Designing a minibinder for an Aquabacter DUF6968 protein

The surface this binder covers spans several strands, a neighboring helix and nearby loops, and mixes greasy side chains with charged and polar ones. It belongs to a DUF6968 domain-containing protein from an unclassified Aquabacter, possibly just one domain of that protein.

Target sequence: MLVLTHHLYLKTRKGERAFDIRVFQPVQLQVPVGTAWSCRYEIDWPDGPVKSEGFGFDALQALMSALKMVGAEIYSTTYHREGRLRAYETEEGYGFPVASSLQDLLVGVDAI

Starting binder, 72 residues: NNEFSDSDFFELGLYLLYEKIKKYPDSKLKKKIIKKFKSVEKEFLSGKGSALDLFVVAFVSVRQIIEKFKKQ

The binder meets the target mainly through its first and third helices. All structures and binding outcomes here are computed, not measured. Each mutant is made from, and compared with, the best design so far, called the parent.

Mutant 1. Does Asp53Tyr sacrifice binding strength? Prediction: Yes, a great deal. In the binder's third helix, Asp53 forms a salt bridge with target Lys68, touches Ala99, and hydrogen-bonds to the backbone and side chain of Ser100. Tyrosine is bulky and uncharged, probably a poor fit here, and the mutant cannot be placed reliably on the target.

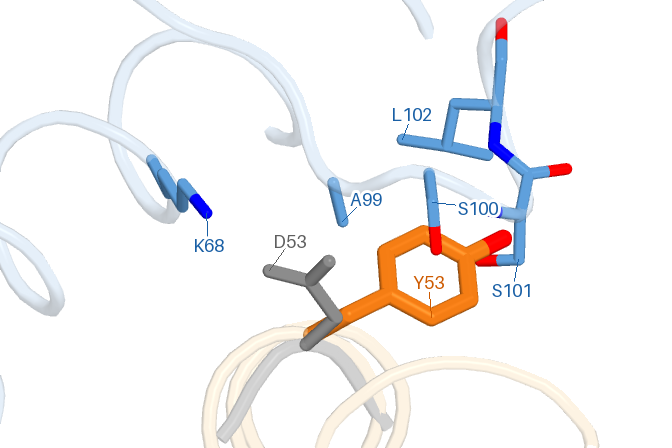
Asp53Tyr laid onto the parent's pose near target Lys68 and Ala99 to Leu102, with the old side chain gray, the new one orange and target residues blue. Each close-up shows one of several predicted models, with close polar atoms joined by dashes; some don't hold up in repeat predictions, and the text doesn't count them.

Mutant 2. Suppose Asp53Phe were present. Would the binder be poorer? Prediction: Yes, much poorer. Again no dependable binding arrangement emerges. Phenylalanine can replace neither the salt bridge to target Lys68 nor the hydrogen bonds to Ser100.

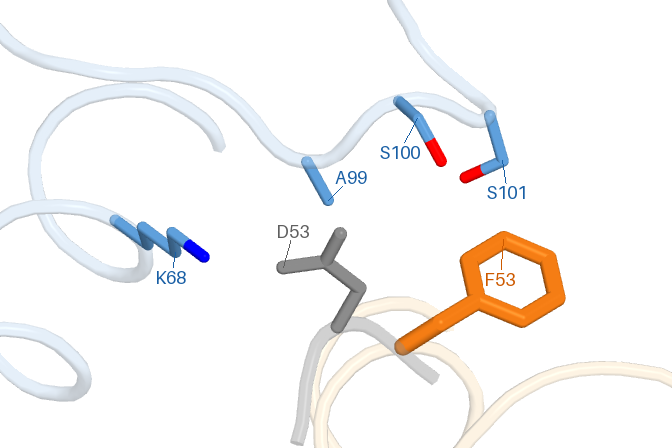
Asp53Phe near target Lys68, Ala99, Ser100 and Ser101.

Mutant 3. Is Leu52Gln a gain-of-affinity swap? Prediction: Yes, affinity improves. Leu52, in the third helix, rests against target Gln61 and Lys68. Glutamine hydrogen-bonds to Ser65, Lys68 and the backbone of Gln61, apparently satisfying polar groups that leucine can only cover. This mutant becomes the parent.

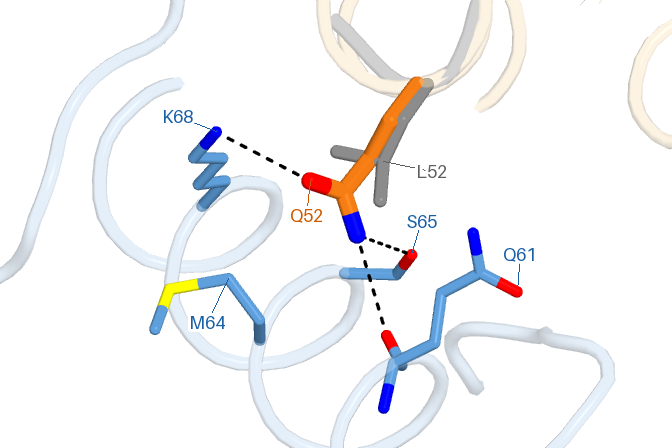
Leu52Gln beside target Gln61, Met64, Ser65 and Lys68.

Mutant 4. What affinity change is expected for Phe9Leu? Prediction: An increase. Phe9, in the first helix, contacts target Phe55, Phe57 and Gln61. Leucine keeps the last two, and binder Gln52 now nestles against target Lys68. The smaller side chain may let the binder settle more comfortably. The swap is carried forward.

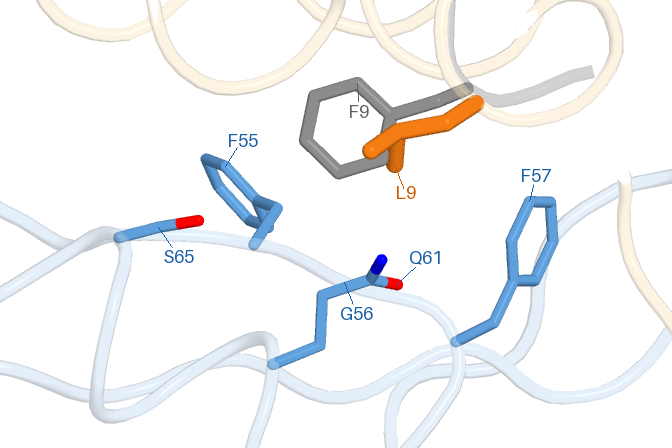
Phe9Leu among target Phe55, Phe57, Gln61 and Ser65.

Mutant 5. Is the pair Leu16Val and Arg63Ile positive, negative or null for affinity? Prediction: Strongly negative, most likely. In the first helix, valine retains Leu16's contact with target Phe55. In the third, Arg63 lies against target Val50 and forms a salt bridge with Glu73, whereas isoleucine only grazes that area. The lost charge pair is a plausible cause, but neither swap is tested alone.

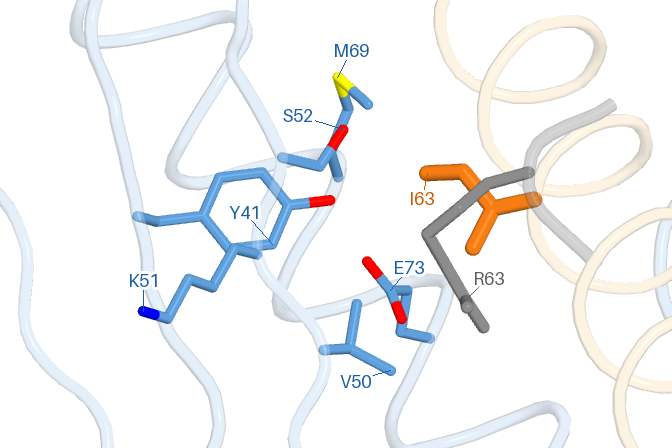
Arg63Ile near target Tyr41, Val50, Ser52, Met69 and Glu73.

Mutant 6. Does Val60His cost binding strength? Prediction: Yes, heavily. Val60, in the third helix, fits against target Met69, Ala72 and Glu73. Histidine loses Met69, and binder Gln52 loses its hydrogen bond to target Lys68. A larger, polar ring may disturb how the whole helix sits.

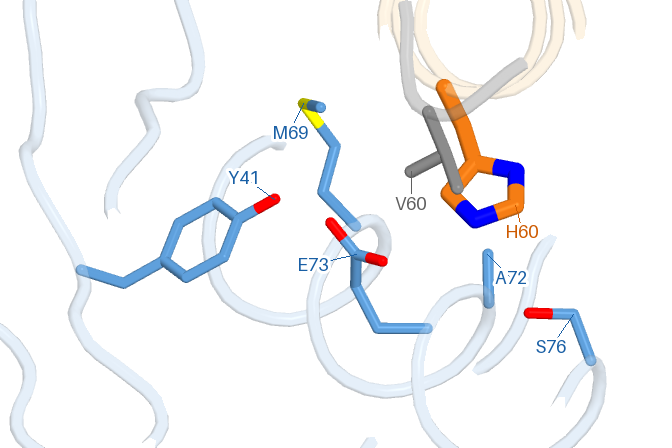
Val60His beside target Met69, Ala72, Glu73 and Ser76.

Mutant 7. With Glu3Ser, would the binder be poorer? Prediction: No, about as good as before. Neither side chain makes lasting target contact from this loop near the binder's N-terminus. The parent stays.

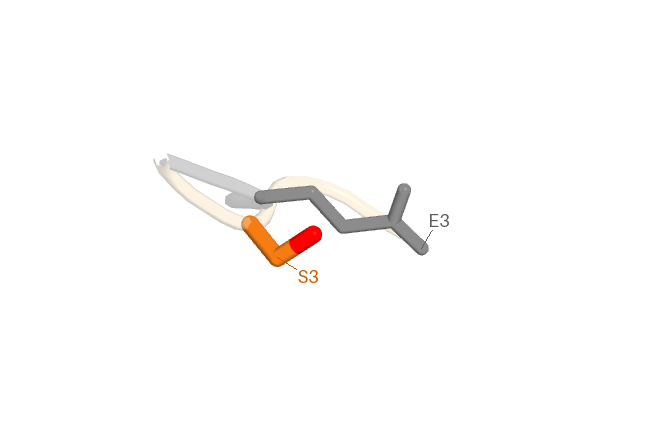
Glu3Ser, with no target residue close enough to draw.

Mutant 8. Does Gln64Asn raise affinity? Prediction: No, it reduces affinity. Gln64, in the third helix, hydrogen-bonds to target Ser76. Asparagine offers the same amide on a shorter arm and finds no steady partner, suggesting that reach matters.

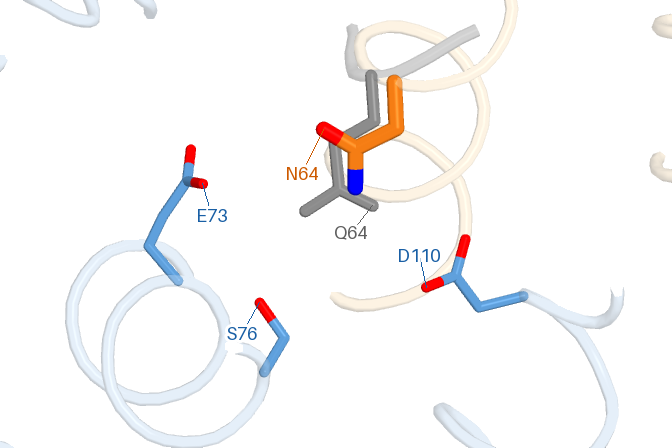
Gln64Asn near target Glu73, Ser76 and Asp110.

Mutant 9. How is affinity expected to change with Asp8Asn? Prediction: A large decrease. Both side chains touch target Phe57 from the first helix. The swap removes a negative charge, but the contacts do not explain the drop.

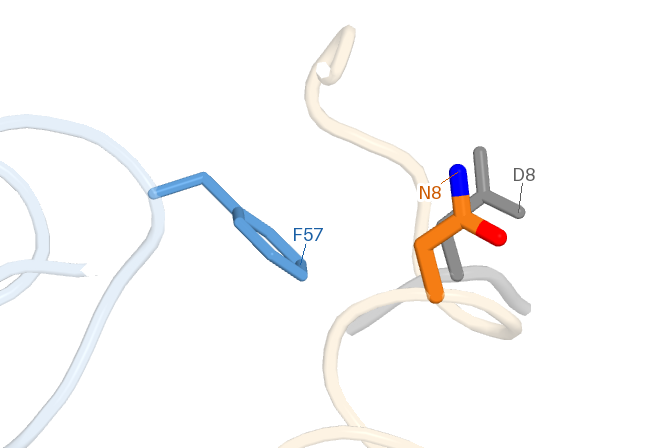
Asp8Asn beside target Phe57.

Mutant 10. Rate Val60Trp as positive, negative or null for affinity. Prediction: Strongly negative, most likely. Valine's contacts with target Met69, Ala72 and Glu73 give way to a complex too uncertain to interpret. Together with the histidine result, this suggests there is little room for a ring.

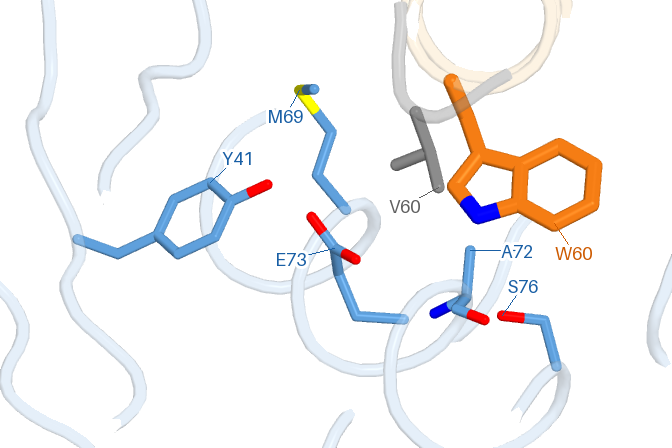
Val60Trp near target Tyr41, Met69, Ala72 and Glu73.

Mutant 11. Do Leu14Lys and Leu16Phe together sacrifice binding strength? Prediction: No, strength improves. Both sit in the first helix, where position 14 has no regular target contact before or after. Leu16 reaches only target Phe55, while phenylalanine also covers Leu29, Val31 and Ala36. Wider hydrophobic coverage could explain the gain, though the two effects are not separated. Both swaps enter the parent.

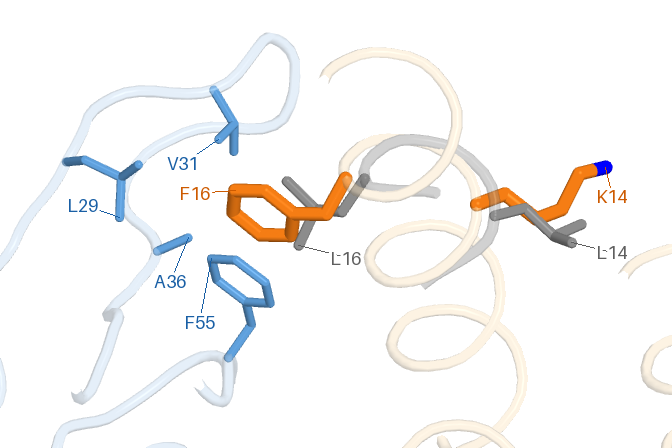
Leu16Phe and Leu14Lys, shown with target Leu29, Val31, Ala36 and Phe55.

Mutant 12. Suppose Ile21Lys were present. Would the binder be poorer? Prediction: Yes, poorer. Neither residue engages the target from this first-helix position, yet neighboring Lys20 loses its salt bridge to target Glu53, and binder Gln52 no longer lies snugly against target Lys68. The effect is presumably indirect, perhaps through the binder's own packing.

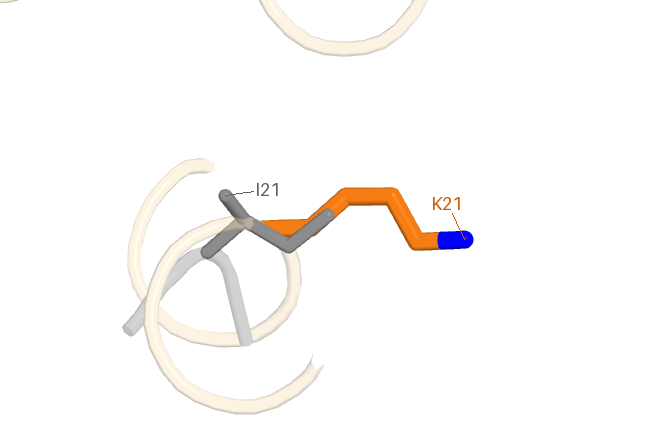
Ile21Lys, with no target residue within drawing range.

Mutant 13. Is Phe59Met a gain-of-affinity swap? Prediction: No, affinity is essentially unchanged. Phe59, in the third helix, leans on target Phe55 and Met69, while methionine merely brushes Met69. The ring's contacts seem dispensable, but the parent keeps phenylalanine.

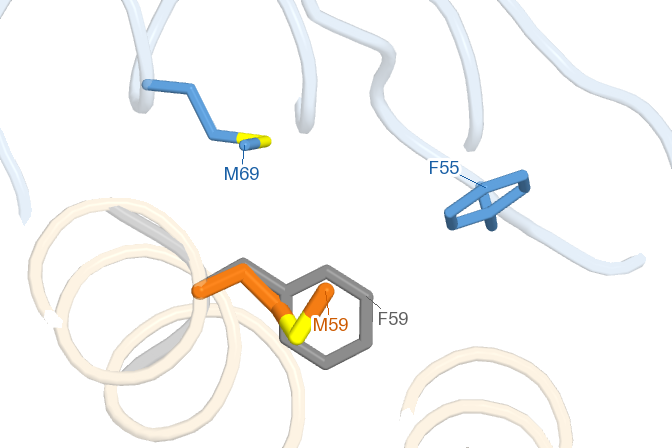
Phe59Met beside target Phe55 and Met69.

Mutant 14. What affinity change is expected for Gln52Arg? Prediction: A decrease. Arginine lies along target Gln61 and Met64 but gives up glutamine's hydrogen bonds to Gln61, Ser65 and Lys68. It also brings a positive charge close to Lys68, which probably repels it.

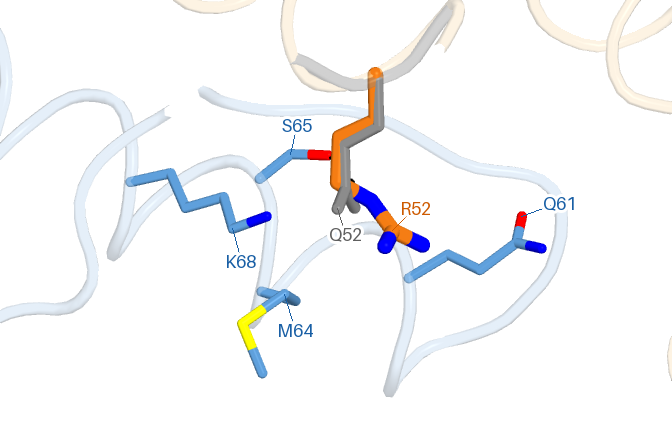
Gln52Arg among target Gln61, Met64, Ser65 and Lys68.

Mutant 15. Rate Ser27Lys as positive, negative or null for affinity. Prediction: Null, most likely. This position in the second helix has no consistent target contact with either side chain. The swap is not kept.

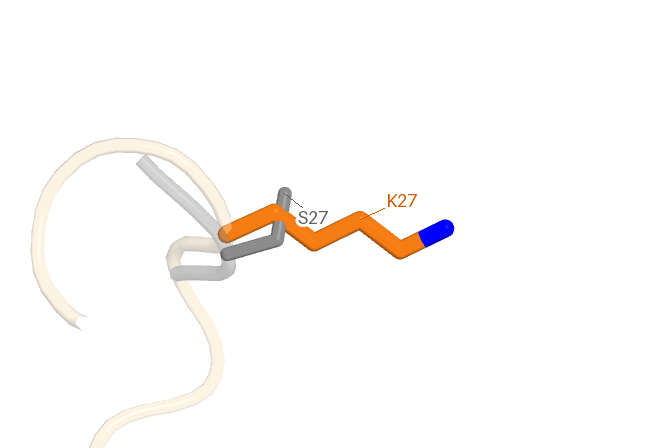
Ser27Lys, with no target residue near enough to show.

Mutant 16. Do Lys20His and Asp53Asn together sacrifice binding strength? Prediction: Yes, a great deal. In the first helix, histidine loses Lys20's salt bridge to target Glu53. In the third, asparagine still touches target Ala99, but trades the Lys68 salt bridge for a hydrogen bond and lets go of Ser100. Two charge pairs vanish at once, so neither swap can take the blame alone.

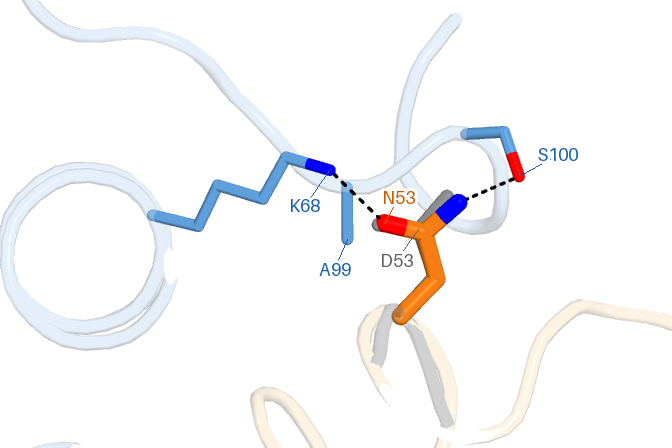
Asp53Asn near target Lys68, Ala99 and Ser100.

The best design overall is mutant 11, carrying Phe9Leu, Leu14Lys, Leu16Phe and Leu52Gln. It is predicted to bind far better than the starting design, and its interface is modelled with confidence.

Final binder: NNEFSDSDLFELGKYFLYEKIKKYPDSKLKKKIIKKFKSVEKEFLSGKGSAQDLFVVAFVSVRQIIEKFKKQ

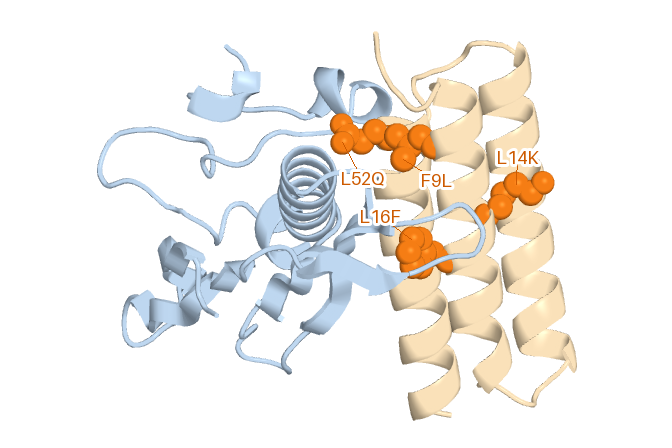
The whole final complex, with the target pale blue, the binder pale orange and side chains that differ from the start as orange spheres.

What does this target want from a binder? Along the first helix, the predictions favor hydrophobic coverage of target Leu29, Val31, Pro32, Ala36, Phe55 and Phe57, supplied by Leu9, Leu12, Tyr15 and Phe16, the last tested only alongside Lys14. They also favor keeping binder Asp8 and Ile21, for less obvious reasons.

Along the third helix, they favor glutamine at 52 for hydrogen bonds to target Gln61, Ser65 and Lys68, and aspartate at 53 for target Lys68 and Ser100. Position 60 suits a compact valine against target Met69, and position 64 needs glutamine's reach to target Ser76. Binder Lys20 and Arg63, paired with target Glu53 and Glu73, look worth keeping, though each is changed only in a double mutant. Binder positions 3, 27 and 59 tolerate the swaps tried. The predictions argue against rings at binder positions 53 and 60, and against a positive charge at 52, next to target Lys68.